Q: The target is the transcription elongation factor GreA/GreB C-terminal domain-containing protein from Spirochaetaceae.

Target sequence: MTTTKNIHLSPTDHQKLSGILKSMKAKGNLKALHLKTLMAELSEAVIVPEGHIPENIVGMGSTVEYFNPLSKTTEKARLVFPVEADAEKRNISVLAPLGAALIGESAGTKVQCQAPDTTWVVEIISVTHQAEN

Starting minibinder: HLSAKESFEELLSVMENGSFALGLKLAHELYNRFKNKSKKYADTLREIIRIHEGYFLAGLDFEESKEKIIEILKKIIKEIN

Structure prediction before any mutation:
Amino acid sequence: MTTTKNIHLSPTDHQKLSGILKSMKAKGNLKALHLKTLMAELSEAVIVPEGHIPENIVGMGSTVEYFNPLSKTTEKARLVFPVEADAEKRNISVLAPLGAALIGESAGTKVQCQAPDTTWVVEIISVTHQAEN
Amino acid sequence: HLSAKESFEELLSVMENGSFALGLKLAHELYNRFKNKSKKYADTLREIIRIHEGYFLAGLDFEESKEKIIEILKKIIKEIN
């Protein structure tokens, strides 16, 4: 959370996310601070083979359990690309304020979420990657 | 103790002049207060919370989400005598 977080992505996911952000920037749609931060973090991302994201690090498709201090509840959600995003199903877009804050962070850390009028802090309790049972 | 109308007016003021974080916190507090007392107020607050989540979790537009919430609040305030 401090000086550098290392986003871990498969080659396919890295290309897809980078392409989305580059397209948004070219169209003048990359204005939000959380998206500018995400683009900068992607430039230093670690490319890993599919299924090799470290167990404690939030990646694409991870299920994240976090404490929300505003609702005072523990919440559980899956990090997805925008096309799959659905707040009611608890599918968090990597481009949304919460998703961009979570990707690349470690279980047990406090993470700042950027919004236009404030920032707030969630605590990551656990990270689960999809198992191949 | 604030009345139901005063509570929704406070939430409207937070949404107009404050922040989504403060608004979401207050909306959750009011939901917990009303969930076993008024289905109408609880449902309204749950809708407000869902609009917040559409922005914050799903990446819907900030200003459109704020406008929808403000409109809902103005409507419920008018309905409370």

A: Every structure and binding outcome here comes from prediction rather than measurement.

Q: Would Gly59→Phe in the binder disrupt binding to the target?

A: Yes, predicted binding is severely disrupted. Gly59 sits in a loop and only grazes the target's Ala96, and with phenylalanine there the binder has no reliable placement. The loop may need glycine's small size or backbone freedom. The starting design remains the parent, the design on which the next mutation is made.

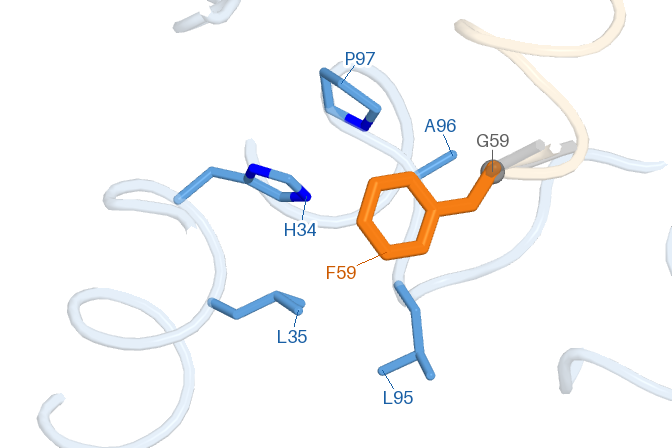
Gly59→Phe is shown with the old residue in gray, the new one in orange, and target residues including Leu35, Leu95 and Ala96 in blue. These views use one predicted model apiece and draw its polar contacts as dashes; the text follows the consensus of the predictions, so the two can differ.

Q: Is the variant with His1→Met and Leu24→Ala worth synthesizing if my goal is tighter binding?

A: Likely so, as it is predicted to bind better. Position 1 has no lasting contact with the target either way. In helix 2, Leu24 rests against the target's Leu70, whereas Ala24 only brushes it, and the binder's His28 now reaches Leu70 too. A smaller side chain may let the helix settle more comfortably, though neither mutation is tested alone. Both go into the new parent.

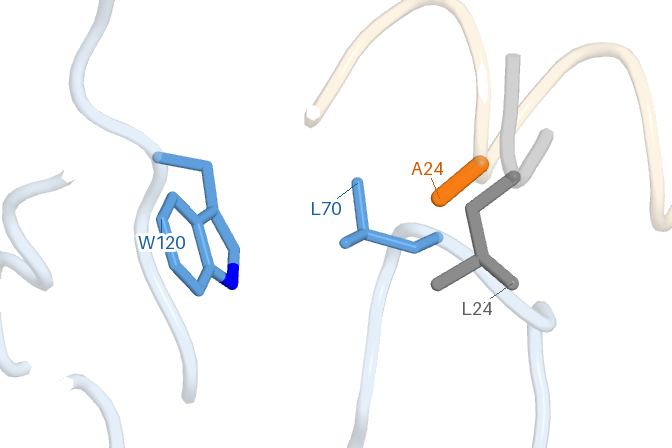
Leu24→Ala is shown beside the target's Leu70 and Trp120.

Q: Would you expect His28→Ser with Gly59→Arg to help this binder engage the target?

A: No, the pair is expected to hinder engagement badly. In the parent, His28 lies against the target's Leu70 and Ser71, while Gly59 skims its Ala96. The variant cannot be placed with confidence. Serine may be too short to keep the histidine's contacts, and arginine may crowd the loop, but their effects cannot be separated. The parent stays.

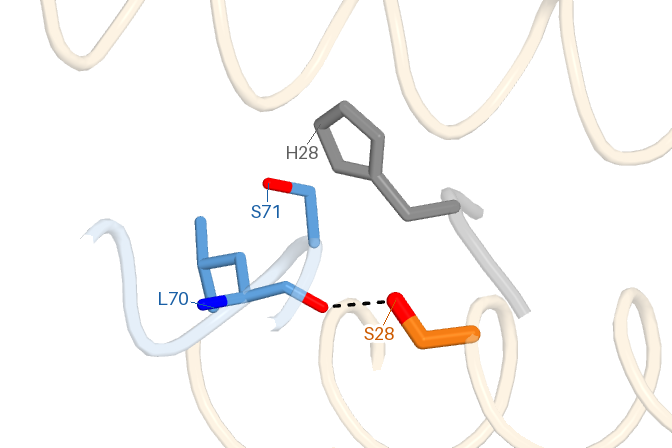
His28→Ser is shown with the target's Leu70 and Ser71.

Q: Say whether Val14→Ser with Leu57→Tyr hurts or helps binding.

A: It hurts predicted binding greatly, and both are dropped. Val14, in helix 1, makes no consistent target contact. Leu57, in helix 3, nestles among the target's Ala87, Ile92 and Leu98 and forms a backbone-to-backbone hydrogen bond with its Ser93. No convincing complex emerges for the variant. Tyrosine may be too bulky for that hydrophobic site, or serine may unsettle helix 1.

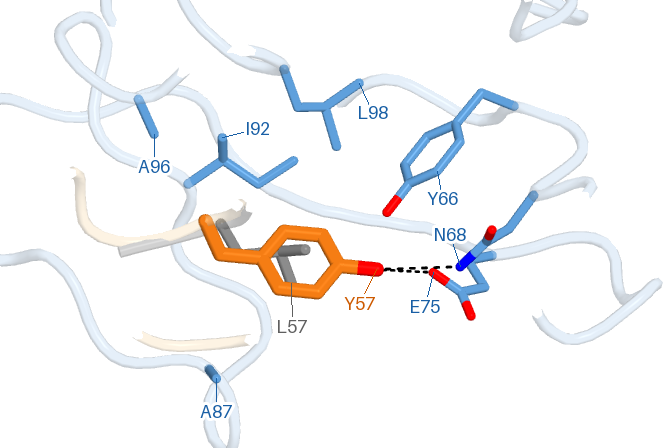
Leu57→Tyr is shown among target residues including Tyr66, Ala87, Ile92 and Leu98.

Q: What consequence do Phe56→Leu and Gly59→Met have for binding?

A: Modelled binding becomes much weaker, so the parent stands. In helix 3, Leu56 keeps the phenylalanine's backbone hydrogen bond to the target's Leu98 and its contact with Trp120, but loses Leu70. Met59 reaches the target's Leu35, Leu95 and Ala96, and the binder's Ala24 closes on Leu70. These added contacts do not explain the decline. Losing Gly59 is a plausible cause, given the earlier rounds, but is not isolated here.

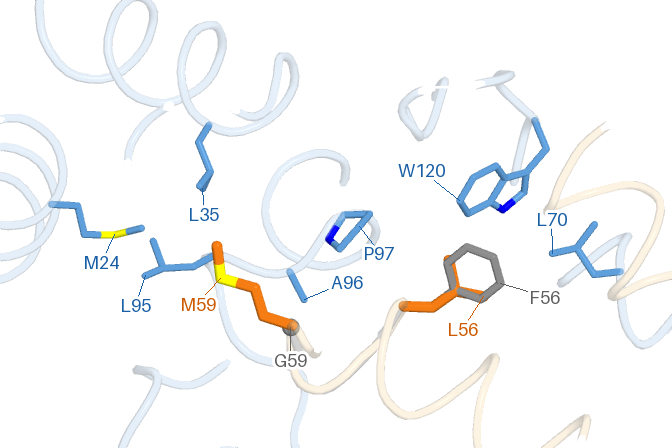
Phe56→Leu and Gly59→Met are shown with target residues including Leu35, Leu70, Leu95, Ala96 and Trp120.

Q: Following Arg50→Gly and Leu57→Phe, how does the binder compare with the parent?

A: It is predicted to bind far worse, and neither mutation is kept. The parent's Arg50 forms a salt bridge with the target's Glu88, and Leu57 fills the site by Ala87, Ile92 and Leu98. The variant has no trustworthy bound structure. Glycine removes the charge and may loosen helix 3, while a rigid ring may fit poorly at position 57.

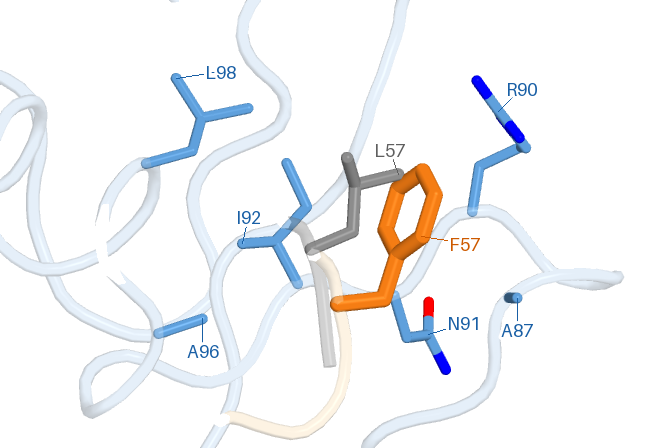
Leu57→Phe is shown with target residues including Ala87, Arg90, Ile92 and Leu98.

Q: Would Asn17→Phe with Ser19→Ala disrupt binding?

A: No, computed binding looks undisturbed. Position 17, in helix 1, has no regular target partner before or after. The loop residue Ser19 touches the target's Asp117 and Thr118, while Ala19 keeps only Thr118. The binder's Tyr55 and Phe62 gain contacts with the target's Ala115 and Asp117, respectively, perhaps offsetting that loss. The parent is retained.

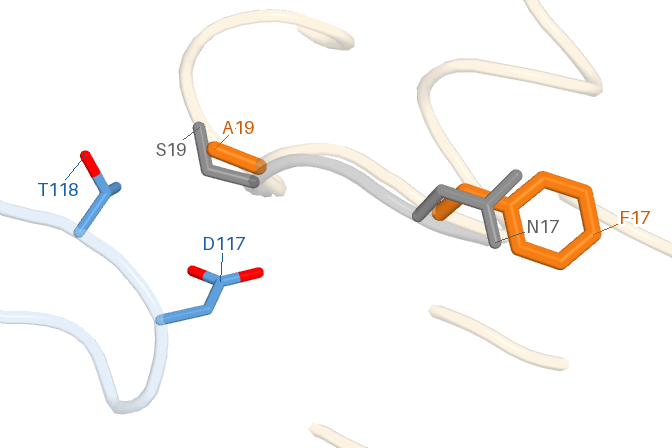
Ser19→Ala and Asn17→Phe are shown with the target's Asp117 and Thr118.

Q: For tighter binding, is Leu57→Met worth making?

A: Probably, since predicted binding improves, and this becomes the parent. Met57 keeps the backbone hydrogen bond to the target's Ser93 and the contacts with Ala87 and Ile92, while trading Leu98 for Arg90. The binder's Tyr55 also picks up the target's Ala115. A flexible, unbranched hydrophobic chain may follow this surface better than leucine or a ring does.

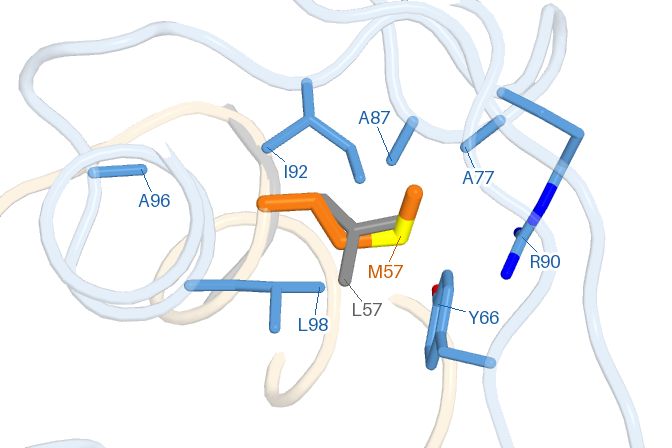
Leu57→Met is shown among target residues including Ala87, Arg90, Ile92 and Leu98.

Q: Would you expect Phe56→Tyr with Met57→Ser to help engagement?

A: No, it sharply hinders modelled engagement, and both are discarded. Tyr56 preserves the contacts with the target's Leu70, Trp120 and Leu98. Ser57 holds the backbone bond to the target's Ser93 but gives up Ala87, Arg90 and Ile92, and the binder's Lys25 leaves Leu70. Lost packing at position 57 seems the likelier cause, though the tyrosine could contribute.

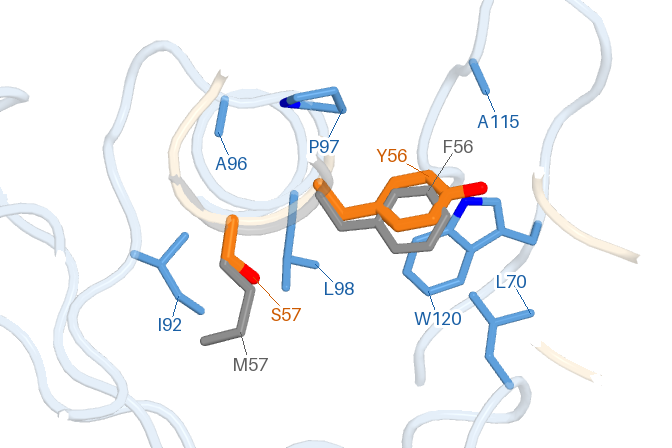
Met57→Ser and Phe56→Tyr are shown with target residues including Leu70, Ile92, Leu98 and Trp120.

Q: Does Arg50→Lys hurt or help binding?

A: Neither, according to the prediction. In this parent, Arg50 makes only glancing contact with the target's Glu88, and lysine does the same. Both offer a positive charge near that acidic side chain, which may make them interchangeable. Arg50 stays.

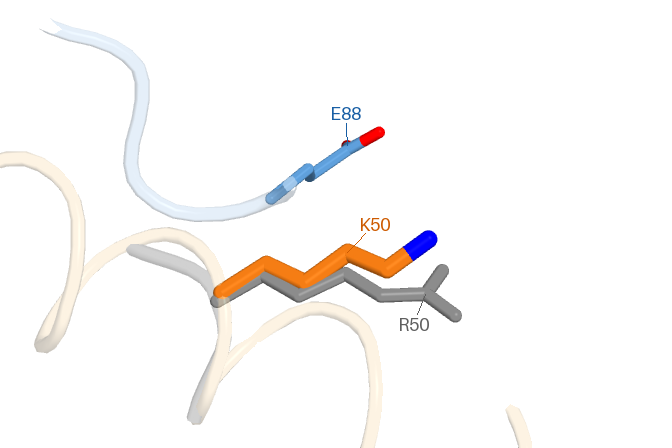
Arg50→Lys is shown beside the target's Glu88.

Q: What does Phe20→Ile do to binding?

A: Predicted binding becomes stronger. Phe20, in helix 2, hydrogen-bonds through its backbone to the target's Asp117. Ile20 keeps that bond and also presses against Asp117, suggesting that the compact, branched side chain fits more snugly beside this target loop. It joins the parent.

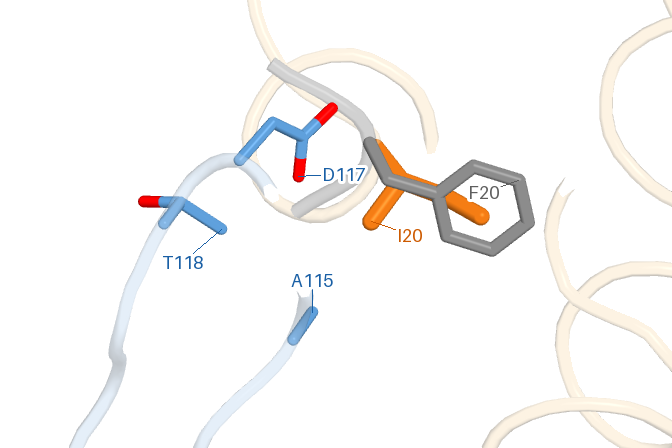
Phe20→Ile is shown with the target's Ala115, Asp117 and Thr118.

Q: After Glu9→Lys, how does the binder compare with the parent?

A: It is expected to bind comparably. Neither residue at this helix 1 position holds a contact with the target, so the charge reversal probably goes unfelt at the interface. It is not carried forward.

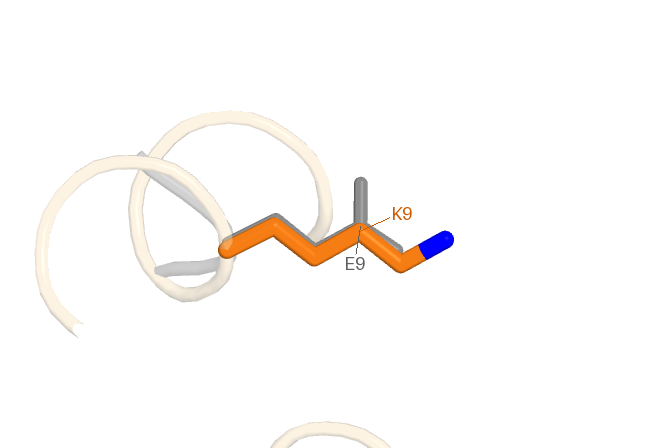
Glu9→Lys is shown with no target residue near enough to draw.

Q: Would Glu53→Val disrupt binding?

A: Yes, modelled binding is heavily disrupted, so Glu53 stays. Both residues only skim the target's Ala87, which explains little. Elsewhere, the binder's Phe56 gains packing against the target's Leu98 and Cys113, but its Ile20, Ala24 and Tyr55 lose theirs against Asp117, Leu70 and Ala115, respectively. Valine suits helices less well and may shift helix 3. Charge may also matter, since Glu53 forms a salt bridge with the target's Arg90 in the starting design, though not in this parent.

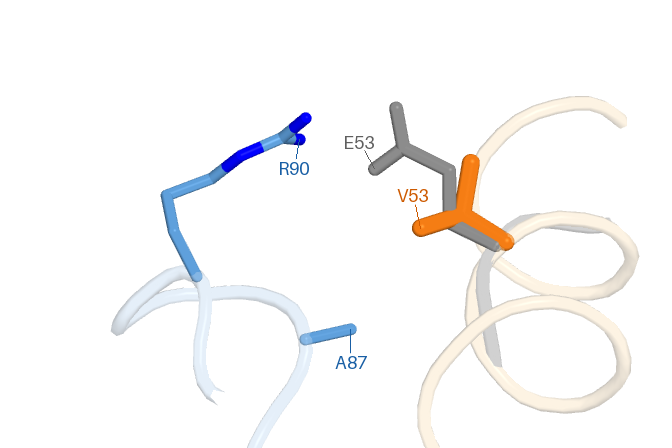
Glu53→Val is shown with the target's Ala87 and Arg90.

Q: Is Arg50→Lys worth synthesizing on the current parent, which carries Ile20?

A: Probably not, as predicted binding again looks unchanged. Arginine and lysine both remain at the fringe of the target's Glu88, so the parent keeps arginine.

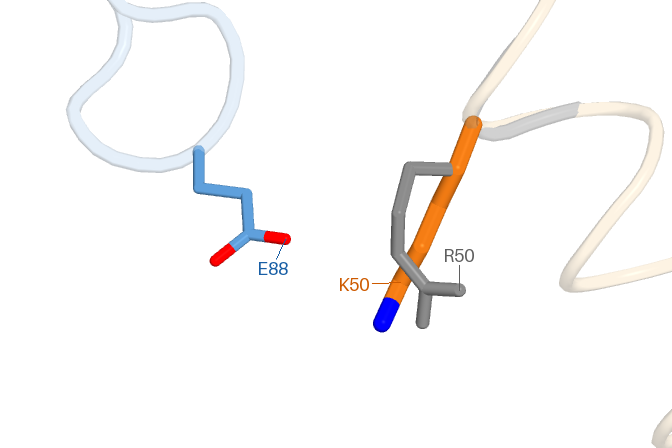
Arg50→Lys is shown with the target's Glu88.

Q: Would you expect Phe56→Asn to help the binder engage the target?

A: No, computed engagement seems unaffected, and Phe56 stays. Asn56 retains the backbone hydrogen bond to the target's Leu98 and the contact with Trp120, but loses Leu70. That suggests the ring is dispensable. The binder's Ile20, Ala24 and Tyr55 also lose the same packing as with Glu53→Val, so those losses alone cannot explain that round's decline.

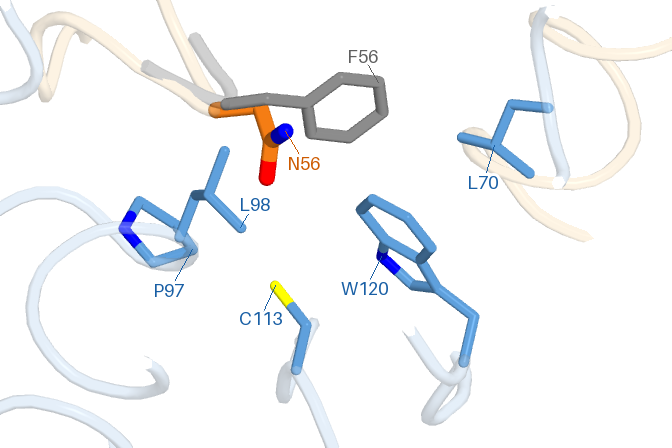
Phe56→Asn is shown with target residues including Leu70, Leu98 and Trp120.

Q: Say whether Tyr55→Phe hurts or helps binding.

A: Neither, as predicted binding is about the same. In helix 3, either ring lies against the target's Pro97 and Ala115, so the hydroxyl appears to add little. The parent keeps Tyr55.

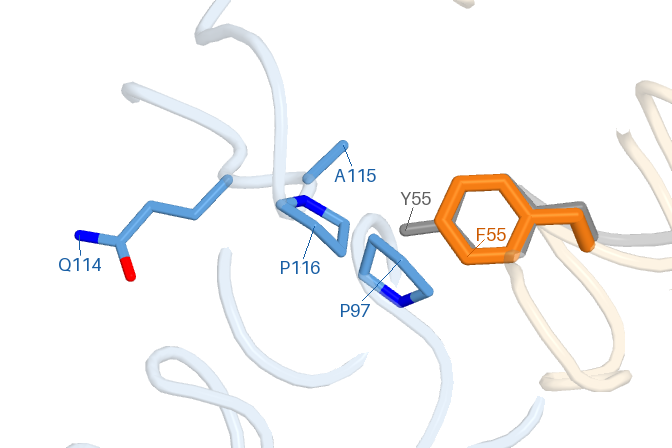
Tyr55→Phe is shown with the target's Pro97, Gln114, Ala115 and Pro116.

Q: Which design comes out best overall?

A: The one carrying His1→Met, Phe20→Ile, Leu24→Ala and Leu57→Met. It is predicted to bind far better than the starting design, with a confidently modelled interface.

Its sequence is: MLSAKESFEELLSVMENGSIALGAKLAHELYNRFKNKSKKYADTLREIIRIHEGYFMAGLDFEESKEKIIEILKKIIKEIN

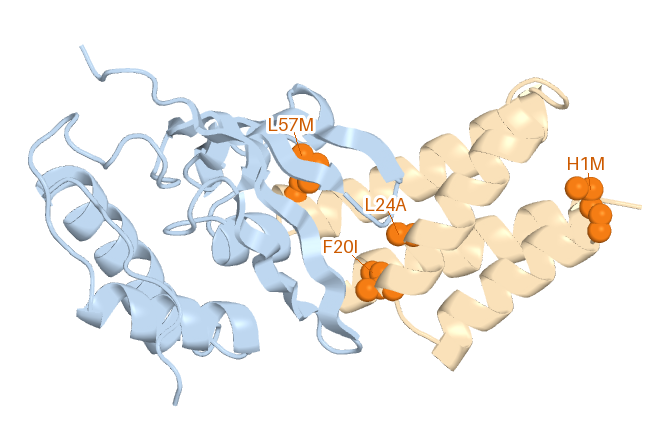
The whole final complex is shown with the target in pale blue, the binder in pale orange, and side chains that differ from the start as orange spheres.

Q: What does this target want from a binder?

A: The predictions favor a helix 3 anchored by backbone hydrogen bonds from positions 56 and 57 to the target's Leu98 and Ser93. Methionine is the best residue tried at 57, lying against the target's Ala87 and Ile92. Position 56 accepts phenylalanine or asparagine beside the target's Trp120, and position 55 accepts tyrosine or phenylalanine against its Pro97 and Ala115.

In helix 2, they favor isoleucine at 20 against the target's Asp117, with the binder's Ser19 and Phe62 touching the same stretch of target. The binder's Ala21, Ala24, Lys25 and His28 surround the target's Leu70, although the benefit of a small residue at 24 is seen only together with His1→Met.

The predictions also favor keeping Gly59 and Glu53, and avoiding bulk at 59 or valine at 53. Rings or serine at 57 and serine at 28 look risky, though each appears only in a double mutant. The changes tried at 9, 17 and 19, and lysine at 50, offer no predicted gain.